# Nanobody changes against a Paenibacillaceae cupin

The target was a cupin from Paenibacillaceae, and the sequence used may represent one domain of the protein.

Target sequence: MIVYSFAKEAGKSIDAFGSQQLYMSRILTEAVSPQVGCMHLGVNGLIGWHQAPIPQLFLVVSGEGWVRAGEEAEISVSASSAVYWDKGEWHETRTEKGLTAIVIEAENMGLTMPIVQEILERR

Starting nanobody (VHH): EVQLVESGGGLVQAGGSLRLSCVASGITIENHRMAWYRQPPGNERDWVATIGKTSITYADSVKGRFTVSRDNAKNTLYLQMNSLEPEDTATYYCWDSWNYIWGQGTLVTVSS

The site on the cupin combined strand residues (Val32, Gln35, Met39, Gln51, Ala52, Gln56, Gly88, Trp90, Glu105, Glu107) with loop residues (Ser33, Trp49, Pro53, Ile54, Lys87). Numbering is sequential along each chain and follows no antibody scheme.

All structures and binding outcomes here were predicted by computer, and none was measured. Each round was built on and compared with the current lead, the best design up to that point.

## Round 1: S55K and Y100H

S55K with Y100H came out behind the starting design in the prediction. In CDR2, the binder's Ser55 had hydrogen-bonded to target Glu107, whereas lysine only rested against it. In CDR3, Tyr100 had lain against target Met39 and bonded to Glu105, and the shorter histidine held neither contact. Either loss could have mattered.

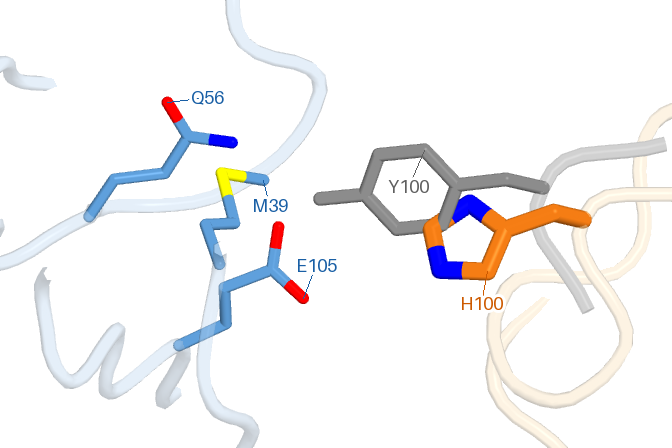
Y100H beside target Met39, Gln56 and Glu105, with the old side chain gray, the new one orange and target residues blue. In every panel, a dashed line is a polar contact in that particular model; the text counts only contacts that most of the models share.

## Round 2: G52L and T54D

The CDR2 pair G52L and T54D was expected to hurt. The binder's Thr54 had hydrogen-bonded to target Glu107, but aspartate found no stable partner, and neighboring Ser55 lost its bonds to that glutamate too. The new Leu52 only grazed target Ser33. Repulsion between the acids may have displaced the loop, though leucine's bulk could also have done so.

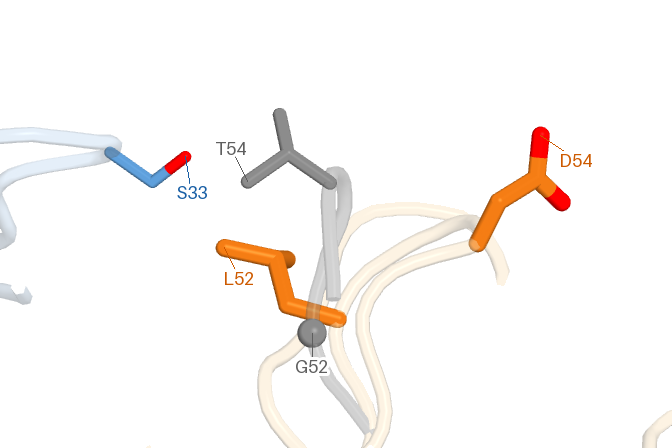
T54D and G52L near target Ser33, with the old binder superimposed on the new pose.

## Round 3: H32R and T54V

H32R and T54V together were predicted to boost binding, and this variant became the current lead. Position 32 in CDR1 had no lasting target contact before or after. Valine gave up threonine's hydrogen bonds to target Glu107 and only brushed Val32, Ser33 and Glu107, while the binder's framework Glu44 settled against target Trp49. These contacts did not clearly explain the gain.

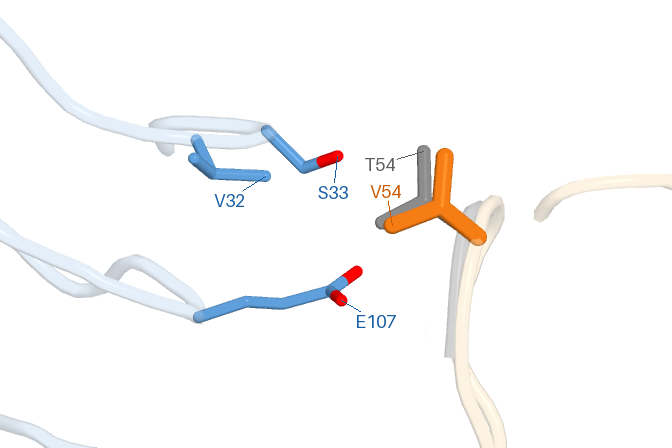
T54V with target Val32, Ser33 and Glu107.

## Round 4: S55T and Y100Q

The prediction put S55T with Y100Q far behind the current lead. The binder's Thr55 still touched target Glu107, but without serine's hydrogen bond. Gln100 lost tyrosine's packing against target Met39 and Glu105, along with the bond to Glu105. Glutamine can donate hydrogen bonds, but it probably lacked the reach to stand in for tyrosine.

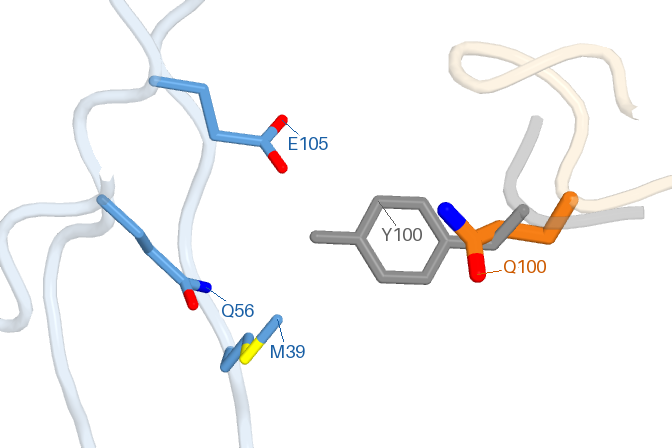
Y100Q alongside target Met39, Gln56 and Glu105.

## Round 5: R33P and T50N

Combining R33P with T50N was predicted to diminish binding sharply. In CDR1, Arg33 had bonded to the backbone of target Ser33 and leaned on Gln35 and Ile54. In CDR2, Thr50 had bonded to the backbone of target Pro53. The variant could not be placed reliably, so its contacts were unknown. Proline may have distorted CDR1, or asparagine may have fitted poorly in threonine's place.

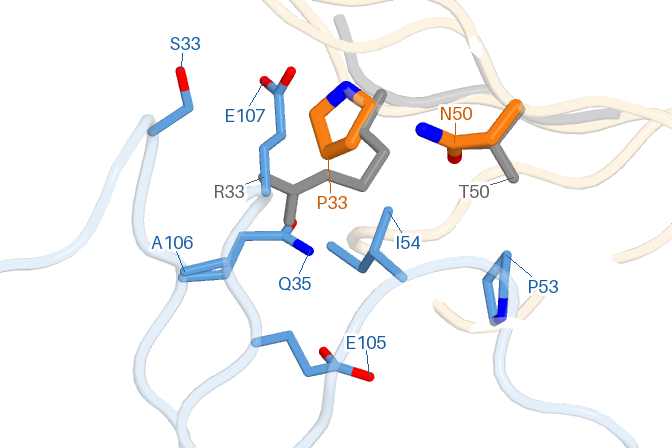
R33P and T50N among target residues including Ser33, Gln35, Pro53 and Ile54.

## Round 6: T50D and S97Y

T50D plus S97Y came out far behind in the prediction, with no dependable model of the complex. Aspartate, normally unable to donate a hydrogen bond, plausibly could not reproduce the link from the binder's Thr50 to the backbone of target Pro53. In CDR3, Ser97 had lightly touched target Gln35 and Glu105, and a much larger tyrosine may have crowded them.

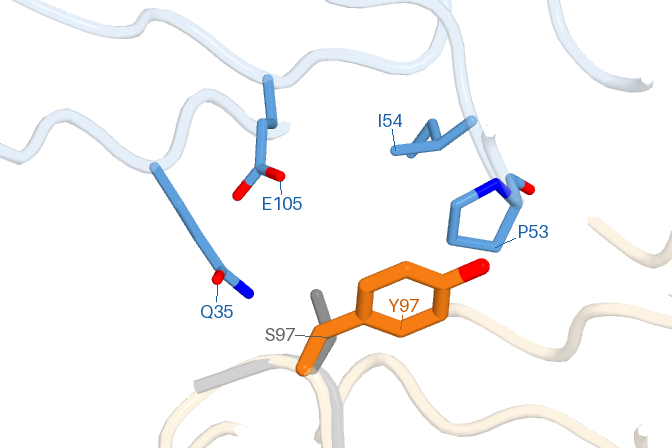
S97Y, superimposed on the earlier design's pose, with target Gln35, Pro53, Ile54 and Glu105.

## Round 7: T50R and K53R

T50R and K53R were expected to hurt badly. The first put a long, charged side chain where a small one had met the backbone of target Pro53. The second conserved the charge of a CDR2 lysine that only skimmed target Ser33 and Glu107. Chemically, T50R was the likelier cause, but no trustworthy pose emerged and neither change was tested alone.

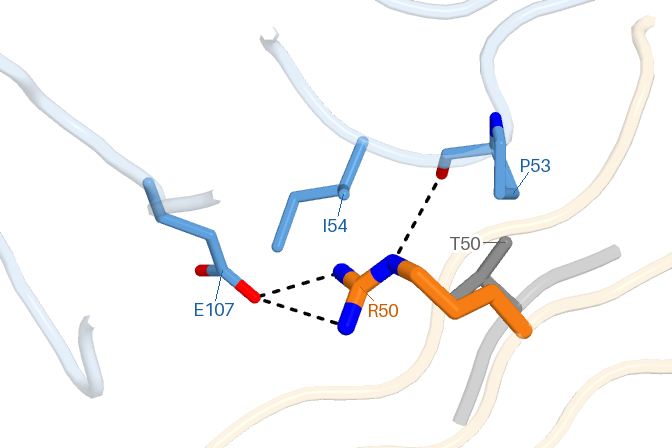
T50R near target Pro53, Ile54 and Glu107.

## Round 8: A35M and T50V

With A35M and T50V, predicted binding diminished greatly. Valine kept the shape of the binder's Thr50 but lacked its hydroxyl, the presumed link to the backbone of target Pro53. Ala35 in CDR1 had just reached the same proline, so methionine may have overfilled the space. The modelled complex was too uncertain to distinguish these explanations.

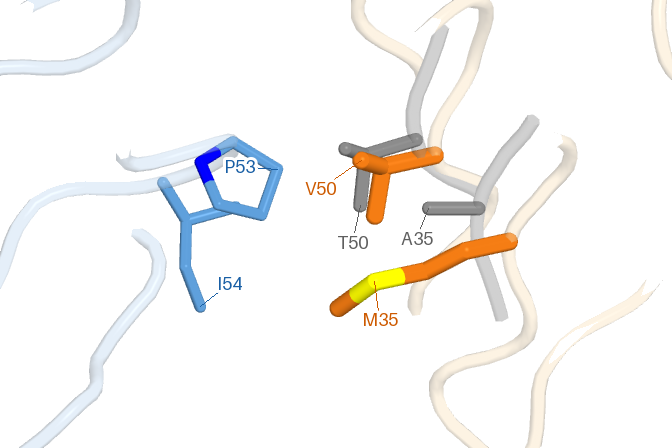
T50V and A35M beside target Pro53 and Ile54.

## Round 9: A35G and Y100F

A35G paired with Y100F fell behind in the prediction. Glycine removed the binder's faint contact with target Pro53. Phenylalanine retained the aromatic ring at position 100 yet kept no stable contact with target Met39 or Glu105. This suggested that tyrosine's hydroxyl, by bonding to Glu105, also held the ring in place.

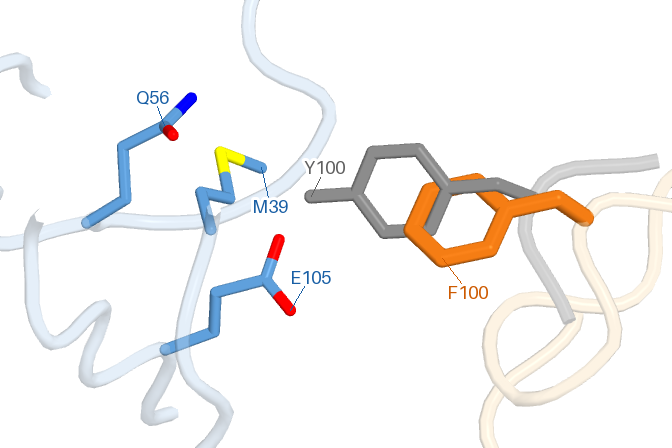
Y100F with target Met39, Gln56 and Glu105.

## Round 10: S55R and T57I

S55R and T57I left predicted binding about level and were not kept. The binder's Arg55 lay against target Glu107, replacing serine's hydrogen bond without forming a salt bridge. Farther along CDR2, Ile57 rested on target Lys87 as threonine had. Both positions appeared to tolerate some variety, unless opposing effects had cancelled.

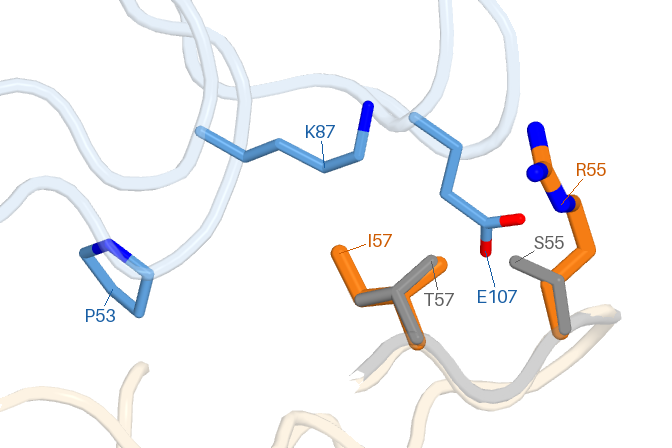
T57I and S55R near target Pro53, Lys87 and Glu107.

## Round 11: V54H and Y100K

Together, V54H and Y100K were predicted to diminish binding. The binder's His54 gained a backbone hydrogen bond to target Glu107, and Lys100 formed a salt bridge with target Glu105. Tyrosine's packing, including that against target Met39, was gone. The new polar contacts may not have repaid the cost of shedding water, but the contacts alone did not settle the cause.

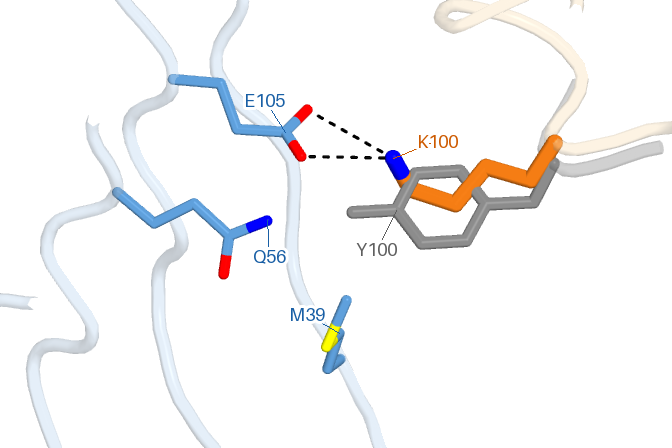
Y100K beside target Met39, Gln56 and Glu105.

## Round 12: R33E and T57Y

The variant carrying R33E and T57Y came out behind in the prediction. The binder's Glu33 stayed against target Ile54 and bonded to Gln35, losing arginine's bond to Ser33. Tyr57 kept the contact with target Lys87 and added a bond to the backbone of Glu107. Bringing another acid toward a site containing Glu105 and Glu107 may have outweighed these additions.

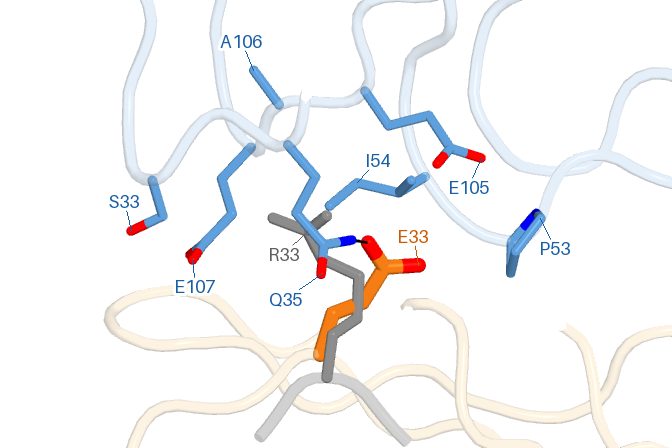
R33E among target residues including Ser33, Gln35, Ile54, Glu105 and Glu107.

## Round 13: W95R and Y100R

The CDR3 changes W95R and Y100R were expected to hurt severely. The binder's Trp95 had only grazed target Pro53, while Tyr100 had engaged target Met39 and Glu105. No reliable complex was obtained to explain the drop. Tryptophan may have supported the nanobody's own structure, a job poorly suited to a flexible, charged arginine.

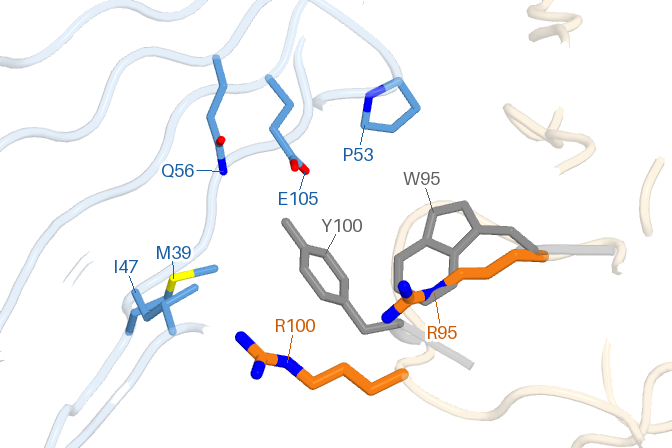
Y100R and W95R, superimposed on the earlier design's pose, with target residues including Met39, Pro53 and Glu105.

## Round 14: T57S and Y100R

T57S with Y100R roughly tied the current lead in the prediction and was not adopted. The binder's Ser57 preserved the contact with target Lys87. Arg100 traded tyrosine's packing and hydrogen bond for a salt bridge with target Glu105. Arginine's long reach and flat tip may have made it a workable substitute, which pointed toward W95R as the main problem in the previous round.

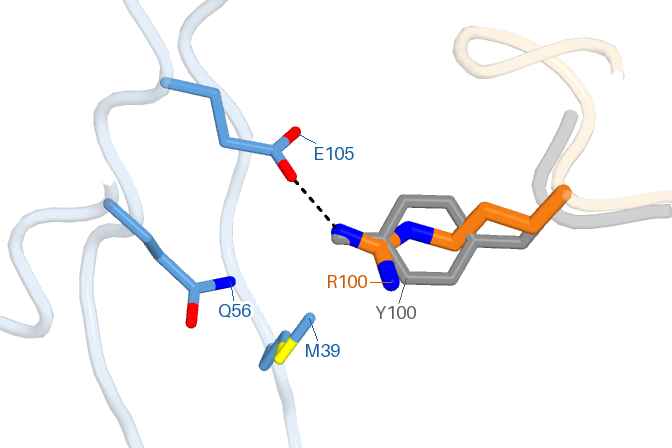
Y100R alongside target Met39, Gln56 and Glu105.

## Round 15: R33I and T57S

R33I and T57S came out ahead in the prediction, joining H32R and T54V in the current lead. The binder's Ile33 lost arginine's bond to the backbone of target Ser33 but still nestled against Gln35 and Ile54. Ser57 remained on target Lys87. A compact hydrophobic side chain probably suited the patch around target Ile54 at less cost in flexibility and desolvation, although R33I was not tested alone.

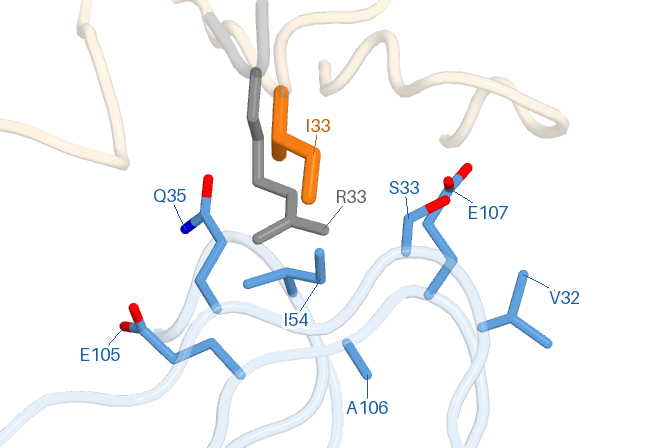
R33I with target residues including Val32, Ser33, Gln35 and Ile54.

## Round 16: S57G and Y100H

Predicted binding diminished with S57G and Y100H. Lacking a side chain, the binder's Gly57 lost its hold on target Lys87. His100, as in the first round, maintained no contact with target Met39 or Glu105. Separate parts of the interface had loosened, and either could have accounted for the result.

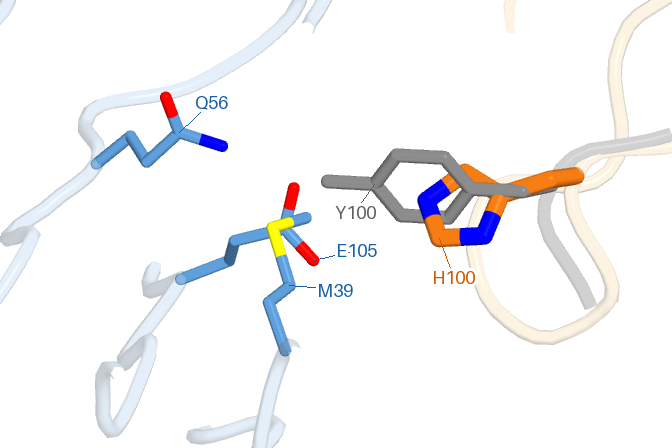
Y100H near target Met39, Gln56 and Glu105.

## Round 17: I33E and K53R

I33E combined with K53R landed far behind in the prediction. The binder's Glu33 still touched target Ile54 but no longer Gln35, which also lost its hydrogen bond with the binder's Ser97. Arg53 kept the backbone bond to target Glu107 that lysine made in the current lead, and added a bond to target Ser33. The losses around Gln35 suggested that the acid at binder position 33 was the more damaging change.

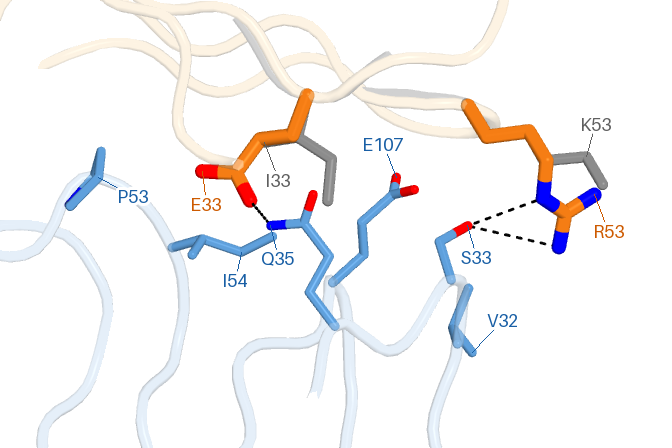
I33E and K53R among target residues including Ser33, Gln35, Ile54 and Glu107.

## Round 18: T50I and Y100M

T50I and Y100M were predicted to diminish binding steeply, and the variant had no convincing placement on the target. The binder's Thr50 had both bonded to and packed against target Pro53, as Tyr100 had with target Glu105. Neither replacement carried a hydroxyl, so both hydrogen bonds were probably forfeited.

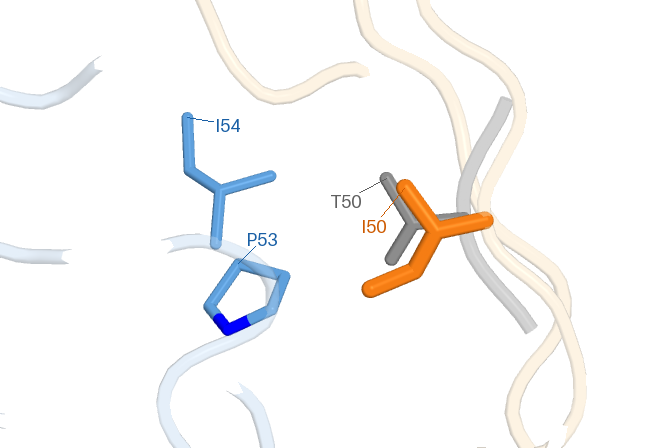
T50I beside target Pro53 and Ile54.

## The final design: H32R, R33I, T54V and T57S

The design from round 15 was the best overall. It came out far ahead of the starting nanobody in the prediction, with a confidently modelled interface.

Final sequence: EVQLVESGGGLVQAGGSLRLSCVASGITIENRIMAWYRQPPGNERDWVATIGKVSISYADSVKGRFTVSRDNAKNTLYLQMNSLEPEDTATYYCWDSWNYIWGQGTLVTVSS

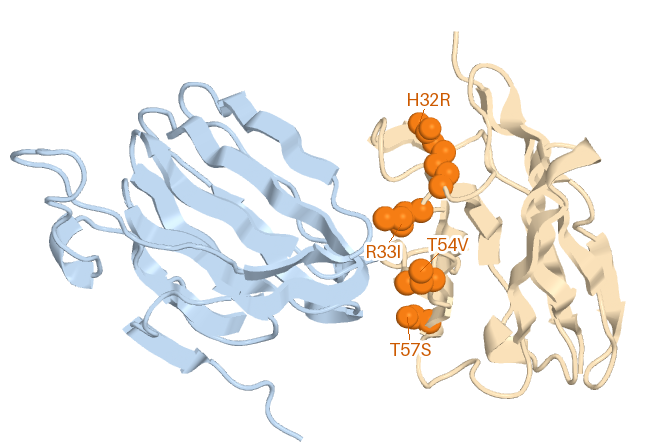
The final complex, with the target pale blue, the binder pale orange and the side chains from H32R, R33I, T54V and T57S as orange spheres.

## What this target wants from a binder

The predictions favored a close fit around target Gln51 and Pro53, supplied by the binder's Tyr37, Trp47 and Thr50, with its Glu44 against target Trp49 and Trp90. Of these binder residues only Thr50 was varied. Every replacement fell far behind, always alongside another change, which argued for keeping a small side chain with a hydroxyl there.

At binder position 33, the favored design placed hydrophobic isoleucine against target Gln35 and Ile54, with CDR3 residues Ser97 and Trp98 also engaging Gln35. At position 100, tyrosine served both target Met39 and Glu105, and only arginine appeared in a variant that kept pace.

Binder positions 53 to 55 held target Glu107 largely through backbone hydrogen bonds, with valine at 54 and serine at 55. Position 57 reached target Lys87 with serine, threonine or isoleucine.

With the caveat that changes were always paired, the predictions argued against acids at binder positions 33 and 54, glycine at 57, arginine at 95, and side chains at 100 that could not engage target Glu105. An added hydrogen bond or salt bridge was no guarantee of better predicted binding.